Researcher: The target is an IS200/IS605 family transposase from Bacteroidales.

Target sequence: MSYTNLLYHIVFRTKSSRPAINVEHERDLYSYLFACIKNAGGVTHRIGGMPDHVHVLANIPPTISVADFMRNIKTATSVFLRSHPSEFPLFDGWGKSYCALTYGKDDRETIRRYIMNQKEHHKRVSFAEELRCLLIEQGVEFDEKYFLSD

Starting binder: QLKFFSSSDAKRLISLLKENGISDYDIKQFAEAAEKALKTGSTSERAKVFSIALKIYESAKDNKEVLGALLSFLAGLGPGVTPEDFKNEKDALD

Here is the predicted structure of the unmutated complex.
Amino acid sequence: MSYTNLLYHIVFRTKSSRPAINVEHERDLYSYLFACIKNAGGVTHRIGGMPDHVHVLANIPPTISVADFMRNIKTATSVFLRSHPSEFPLFDGWGKSYCALTYGKDDRETIRRYIMNQKEHHKRVSFAEELRCLLIEQGVEFDEKYFLSD
Amino acid sequence: QLKFFSSSDAKRLISLLKENGISDYDIKQFAEAAEKALKTGSTSERAKVFSIALKIYESAKDNKEVLGALLSFLAGLGPGVTPEDFKNEKDALD
Repeated sequence: MSYTNLLYHIVFRTKSSRPAINVEHERDLYSYLFACIKNAGGVTHRIGGMPDHVHVLANIPPTISVADFMRNIKTATSVFLRSHPSEFPLFDGWGKSYCALTYGKDDRETIRRYIMNQKEHHKRVSFAEELRCLLIEQGVEFDEKYFLSD
Repeated sequence: QLKFFSSSDAKRLISLLKENGISDYDIKQFAEAAEKALKTGSTSERAKVFSIALKIYESAKDNKEVLGALLSFLAGLGPGVTPEDFKNEKDALD
């Protein structure tokens, strides 16, 4: 038996930041994503976001790589969204990139509240500015030429 | 015609959902997802059934009889869904 606490803050966007996740229907997507995370062995603490991007705070087990986890949830949710075109008519895929940052348990509630406040946060802050700040704060290097280019 | 609707257990579940104000649309979506999950055995299809069950429970305003019926049905699809999962989803999304 191994002892793990692998807490992730995950961020991913719709292709070209299309506003495809209608606020009126986002709960249906988030409930499906919650179910997908549980099926992958994860434990969800928060899901939230805007019409153009999603935040997830979850523990992911050591038995699946973050790359495989992201592939699984993007594939499943893409199929979900495409099968509900009346509710999500603007969805044309996810962006290729994702952000996945790990944190200790003492940060969990702070990040959870940050995700709860997405609608308010983005009254003044663009997604590009938000993602840049997250990457810089956690010391993730990126090339501005390729930032959000997918 | 969906095979899900032909069993006496499924008819009883559907009657309970209607009594608790669950729309015919939501019941149909649940039944279609359940049929596909049973036919395919797919983990993604089971996730869809679970997500619709979460929506149904919310619409029933945390009715415990509805929860019990949903859990009983979901247990037949595969292990791993518990009453705590419904609470955790509410905490994660509300």

Modeller: Every structure and binding outcome here comes from computation rather than experiment.

Researcher: Does the binder bind the target better with Glu58Ile + Asp85Asn + Lys90Arg?

Modeller: No, it is predicted to bind far worse, with no reliable pose. In the parent, Glu58 forms a salt bridge with the target's Arg27, and Asp85 with its Lys38, while Lys90 only grazes Arg27. Neutralising both acids plausibly costs those attractions, though no mutation can be blamed individually.

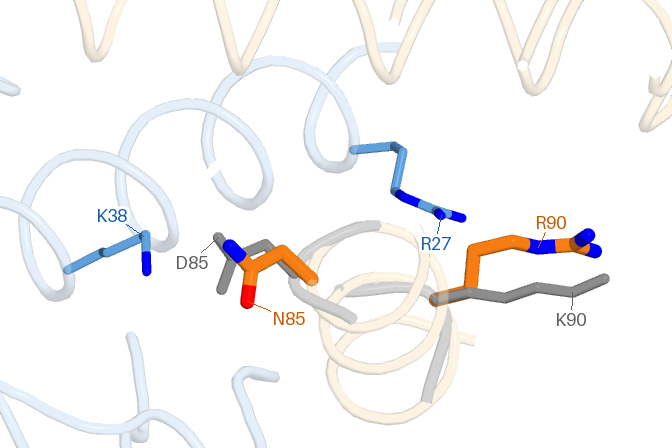
Asp85Asn and Lys90Arg with target Arg27 and Lys38, showing old side chains in gray, new ones in orange and target residues in blue. Throughout, dashed lines are the polar contacts of just the one model drawn; the text goes by what most predictions agree on, which may be fewer bonds.

Researcher: Suppose Ser42Lys + Gly80Lys were introduced. What would happen to binding?

Modeller: It would probably weaken sharply, and the complex cannot be placed with confidence. Both positions are in binder loops. Ser42 has no lasting contact, but Gly80's backbone hydrogen-bonds to target Lys38. Lysine there might repel that residue or disturb a turn that needs glycine.

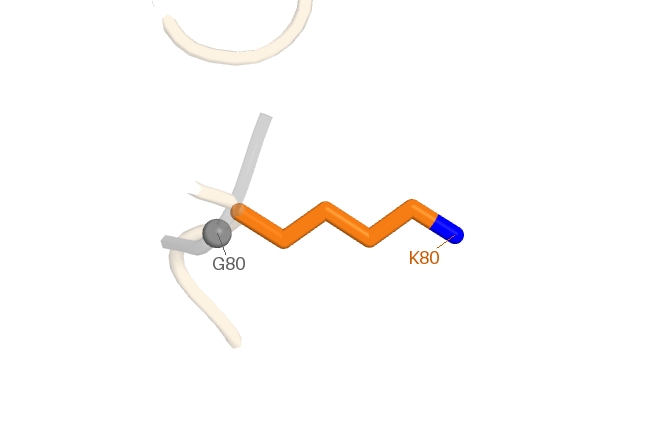
Gly80Lys, with no target residue near enough to draw.

Researcher: Characterise the binding outcome of Lys55His + Glu89Asp.

Modeller: Severely impaired binding is predicted, again without a dependable pose. The parent's Lys55, in helix 3, pairs with target Asp28. Its Glu89, in helix 5, pairs with target Arg27, hydrogen-bonds to Ser31 and rests on Phe34. Both replacements are shorter and histidine is mostly uncharged, so either could miss those partners.

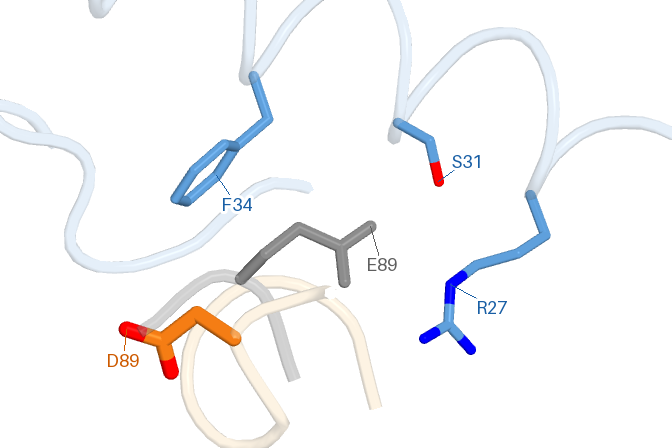
Glu89Asp with target Arg27, Ser31 and Phe34.

Researcher: Is binding better with Ser44Met + Lys55Tyr?

Modeller: No, it is predicted to be worse. Ser44's backbone hydrogen bond to target Tyr32 gives way to methionine packing against target Ala76 and Val79. Tyr55 merely brushes target Asp28, with no salt bridge. The binder's Lys48 also loses target Tyr32, and its Ser51 loses target Ser31. The new hydrophobic contact apparently cannot compensate.

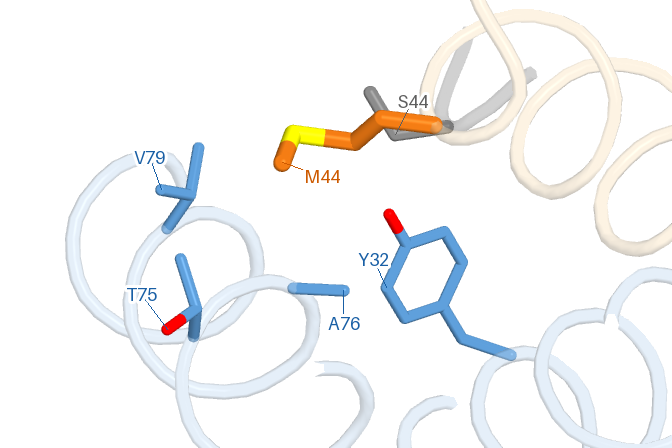
Ser44Met with target Tyr32, Thr75, Ala76 and Val79.

Researcher: What would happen with Ala47Val + Asp94Pro?

Modeller: Binding would probably weaken greatly, and no trustworthy pose emerges. The parent's Ala47 sits against the target's Tyr32, Ala35 and Cys36. Its terminal Asp94 makes a salt bridge with target Arg27 and a backbone hydrogen bond to Arg46. Proline removes the acidic side chain and constrains the backbone, while valine suits helices less than alanine. Either could matter.

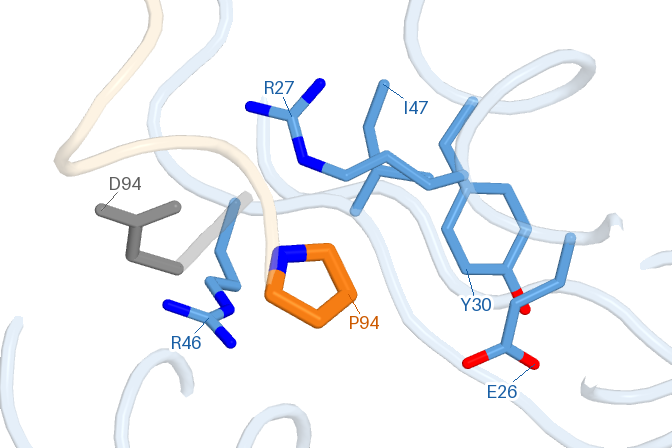
Asp94Pro with target Glu26, Arg27, Tyr30, Arg46 and Ile47.

Researcher: Characterise the outcome of Lys48Leu.

Modeller: Improved binding is predicted, and this candidate becomes the parent. Lysine at this helix 3 position lies against target Tyr32. Leucine keeps that contact and adds target Phe80. An uncharged, hydrophobic side chain that spans these rings seems to suit the patch.

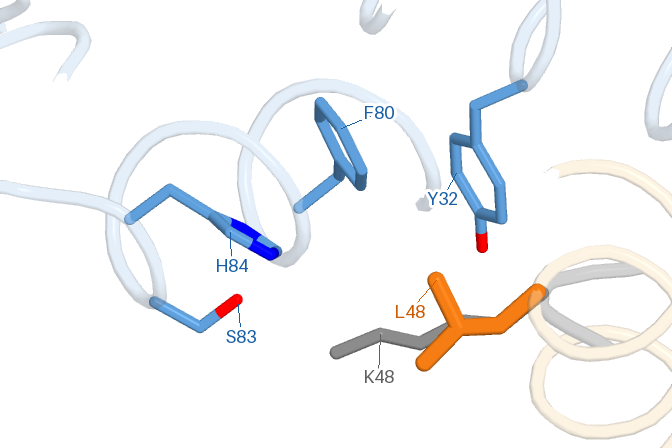
Lys48Leu with target Tyr32, Phe80, Ser83 and His84.

Researcher: Does the binder do better with Leu48Ile?

Modeller: No, far worse in the prediction, so leucine stays. Isoleucine still meets target Tyr32 but loses Phe80, and the binder's Ser44 loses its backbone hydrogen bond to Tyr32. Isoleucine branches closer to the backbone, which suggests that shape matters here as well as hydrophobicity.

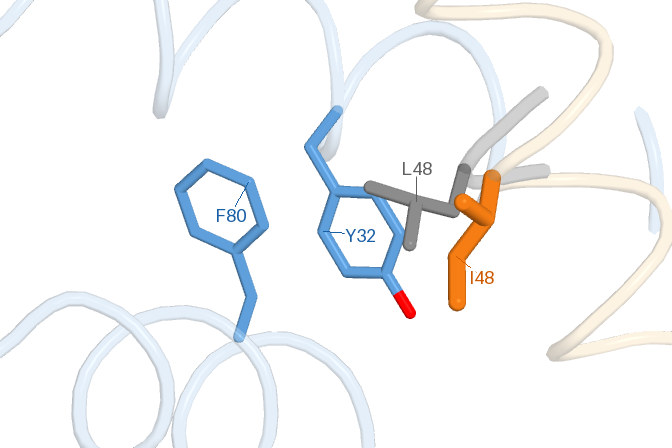
Leu48Ile with target Tyr32 and Phe80.

Researcher: Suppose we introduce Tyr25His + Val81Gln + Asn88Trp.

Modeller: Binding would probably be much weaker, with no convincing pose. The original residues only skim the target's Glu87, Lys38 and Phe34, respectively, so their contacts do not explain a loss this large. Crowding by tryptophan is one possibility.

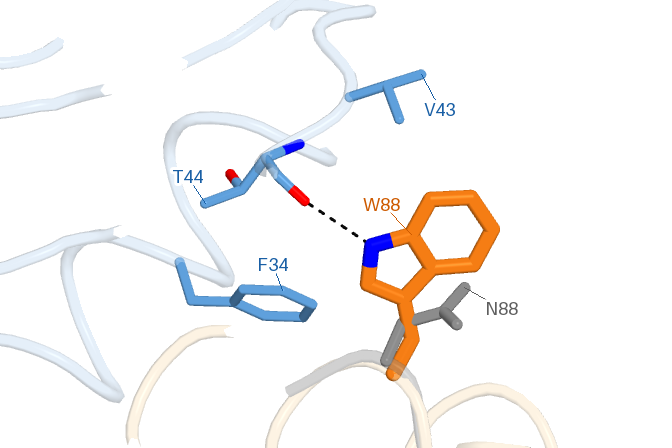
Asn88Trp with target Phe34, Val43 and Thr44.

Researcher: Characterise the outcome of Glu58Asp + Glu89Phe.

Modeller: Predicted binding improves, and both mutations pass into the parent. Asp58 preserves the salt bridge with target Arg27. Phe89 gives up glutamate's polar bonds to target Arg27 and Ser31, and lies against Ser31 and Phe34. The binder's Leu54 and Asn88 now also press on Phe34, although its Leu93 leaves Ser31 and its Lys90 comes near the like-charged Arg27. Fuller packing around Phe34 may outweigh these costs, but neither mutation appears alone.

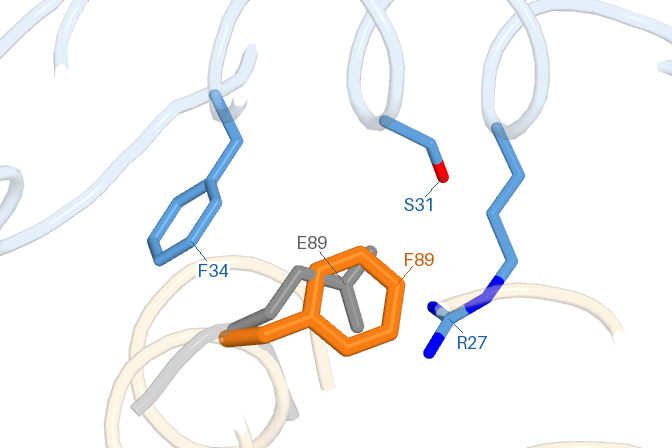
Glu89Phe with target Arg27, Ser31 and Phe34.

Researcher: Is binding better with Phe89Leu?

Modeller: No, it is computed to be worse. Leucine touches the same target residues, Ser31 and Phe34, and binder Leu93 regains Ser31. However, the binder's Ala47, Phe50 and Leu54 lose the target's Cys36, Lys38 and Phe34, respectively. The larger ring may help seat helix 3, so Phe89 stays.

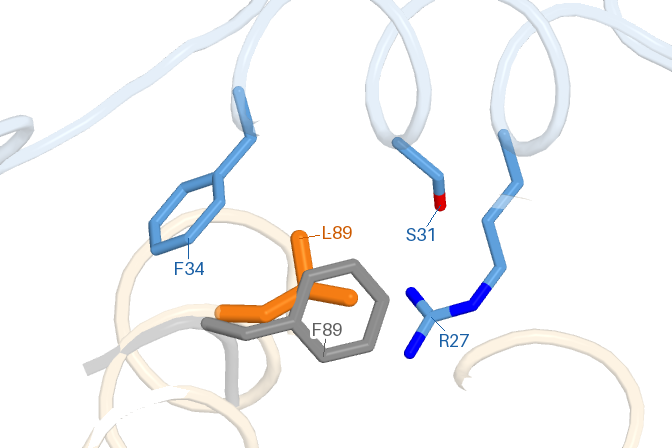
Phe89Leu with target Arg27, Ser31 and Phe34.

Researcher: What would Thr43Ser + Lys55Leu + Asp85Trp do?

Modeller: Binding would probably weaken markedly, with the binder in a different pose. Thr43's backbone hydrogen bond to target Asn39 goes, as do the salt bridges from Lys55 to target Asp28 and Asp85 to target Lys38. Leu55 instead settles on the target's Tyr32, Val79 and Phe80, while Ser43 grazes its Thr63 and Trp85 its Asn39. The lost charge pairs may have helped orient the binder.

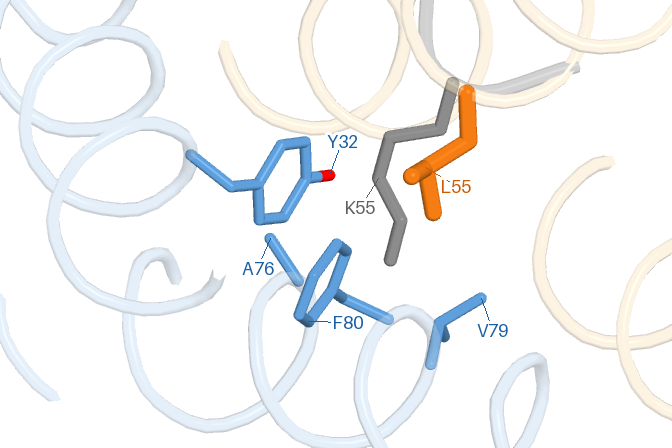
Lys55Leu with target Tyr32, Ala76, Val79 and Phe80, the old binder overlaid on the new pose.

Researcher: Characterise the outcome of Ala92Met + Asp94Trp.

Modeller: Heavily impaired binding is expected. Ala92 rests on target Phe34 and hydrogen-bonds backbone to backbone with target Ile47, in a strand. Methionine loses that bond, despite keeping one to target Arg46 and adding packing on Thr44, Arg46 and Ile47. Trp94 forfeits the Arg27 salt bridge and the backbone bond to Arg46. Binder Asp91 also loses target Arg112, and binder Ala47 loses Cys36. Extra bulk seems to unsettle this end of the chain.

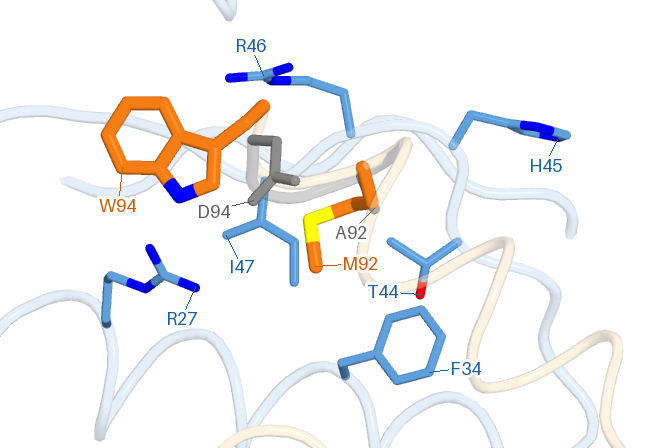
Ala92Met and Asp94Trp with target Arg27, Phe34, Thr44, His45, Arg46 and Ile47.

Researcher: Does Leu54Pro give better binding?

Modeller: No, the prediction is far worse. Leucine's contact with target Phe34 disappears, and proline makes no stable contact. Binder Leu48 loses target Phe80, Asp58 loses target Arg27, and Leu93 shifts from target Ile47 to Ser31 and Phe34. Proline cannot donate a backbone hydrogen bond, so distortion of helix 3 could explain the spread of these changes.

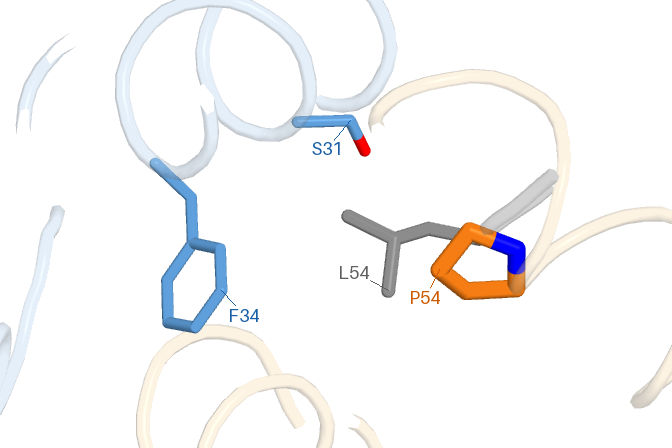
Leu54Pro with target Ser31 and Phe34.

Researcher: Suppose Thr43Leu + Ser44Asn + Ala47Ile were introduced.

Modeller: Binding would likely improve, making this candidate the parent. Ile47 keeps alanine's contacts with target Tyr32, Ala35 and Cys36 and extends to Asn39. Positions 43 and 44 trade their backbone hydrogen bonds for light contact with the target. Binder Lys55 gains target Ser31, Leu93 moves from Arg27 to Phe34, and Lys90 draws away from Arg27, though Phe50 loses Phe34. Isoleucine may fill the space better, but the credit belongs to the combination.

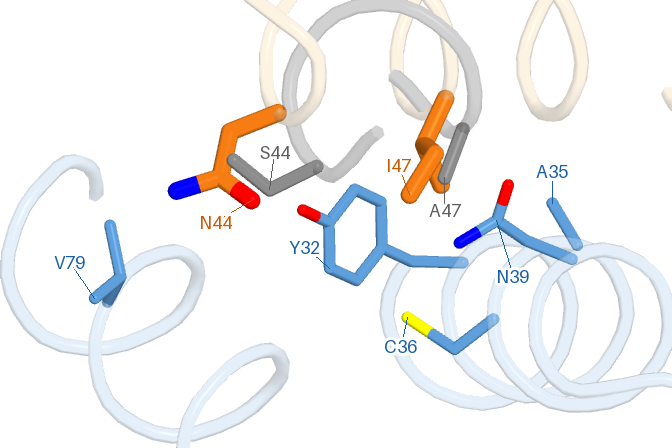
Ala47Ile and Ser44Asn with target Tyr32, Ala35, Cys36, Asn39 and Val79.

Researcher: Characterise the outcome of Phe5Tyr + Ser15Glu + Gly68Lys.

Modeller: Predicted binding is essentially unchanged, and the parent stays. These positions, in a binder loop and helices 1 and 4, make no persistent target contact before or after, which probably explains the tolerance.

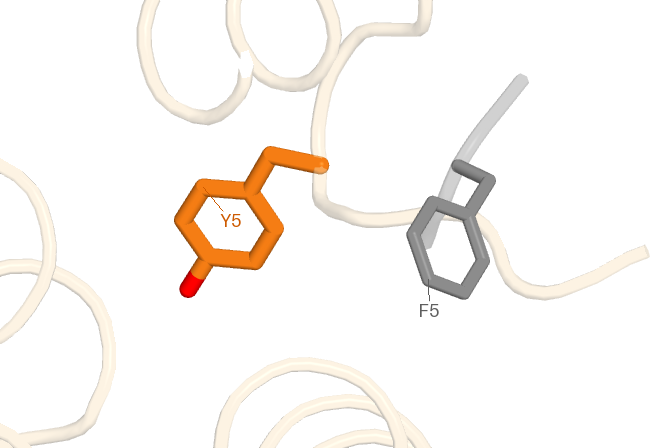
Phe5Tyr, the old binder overlaid on the new pose, with no target residue near enough to draw.

Researcher: Does the binder bind better with Leu17Ala + Ser59Lys?

Modeller: No, about the same in the prediction, so neither is kept. Neither position, in helix 1 or helix 3, holds a target contact with either residue. Elsewhere, binder Leu43 gains target Asn39, Phe50 replaces Leu93 on Phe34, Ser51 loses Ser31, and Lys90 nears Arg27 again, with little apparent net effect.

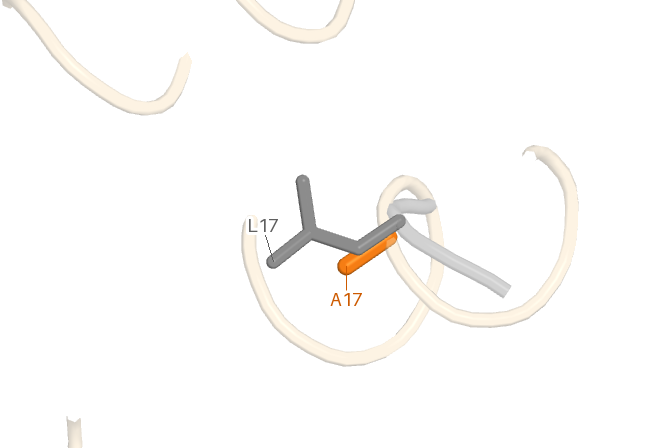
Leu17Ala, with no target residue near enough to draw.

Researcher: Which design is best overall?

Modeller: The one carrying Thr43Leu + Ser44Asn + Ala47Ile + Lys48Leu + Glu58Asp + Glu89Phe. It is predicted to bind far better than the start, with a confidently modelled interface.

Final binder: QLKFFSSSDAKRLISLLKENGISDYDIKQFAEAAEKALKTGSLNERILVFSIALKIYDSAKDNKEVLGALLSFLAGLGPGVTPEDFKNFKDALD

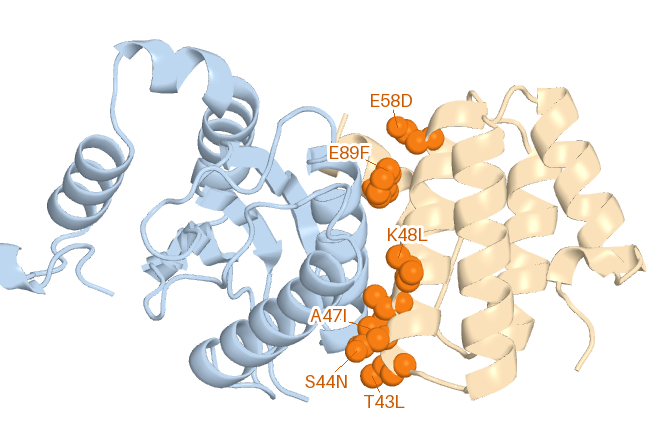
The final complex, target in pale blue and binder in pale orange, with side chains that differ from the start as orange spheres.

Researcher: What does this target want from a binder?

Modeller: The predictions favor hydrophobic packing along the target helix running from Ser31 to Asn39, supplied by binder helices 3 and 5. Ile47 covers the target's Tyr32, Ala35, Cys36 and Asn39, Leu48 spans its Tyr32 and Phe80, and Phe50 meets its Ala35 and Lys38. The binder's Leu54, Phe89 and Leu93 gather around target Phe34.

Around that core, they favor complementary charges: binder Lys55 for target Asp28, Asp58 and Asp94 for target Arg27, and Asp85 for target Lys38. Backbone hydrogen bonds complete the interface, from binder Gly80 to target Lys38 and from the binder's tail, including a small Ala92, to target Arg46, Ile47 and Arg112.

They disfavor isoleucine at binder position 48, leucine in place of Phe89, and proline at 54. Candidates that remove the charge at 55, 58, 85 or 94, replace Gly80 or enlarge the tail also fare poorly in the predictions, although that evidence comes only from combined mutations.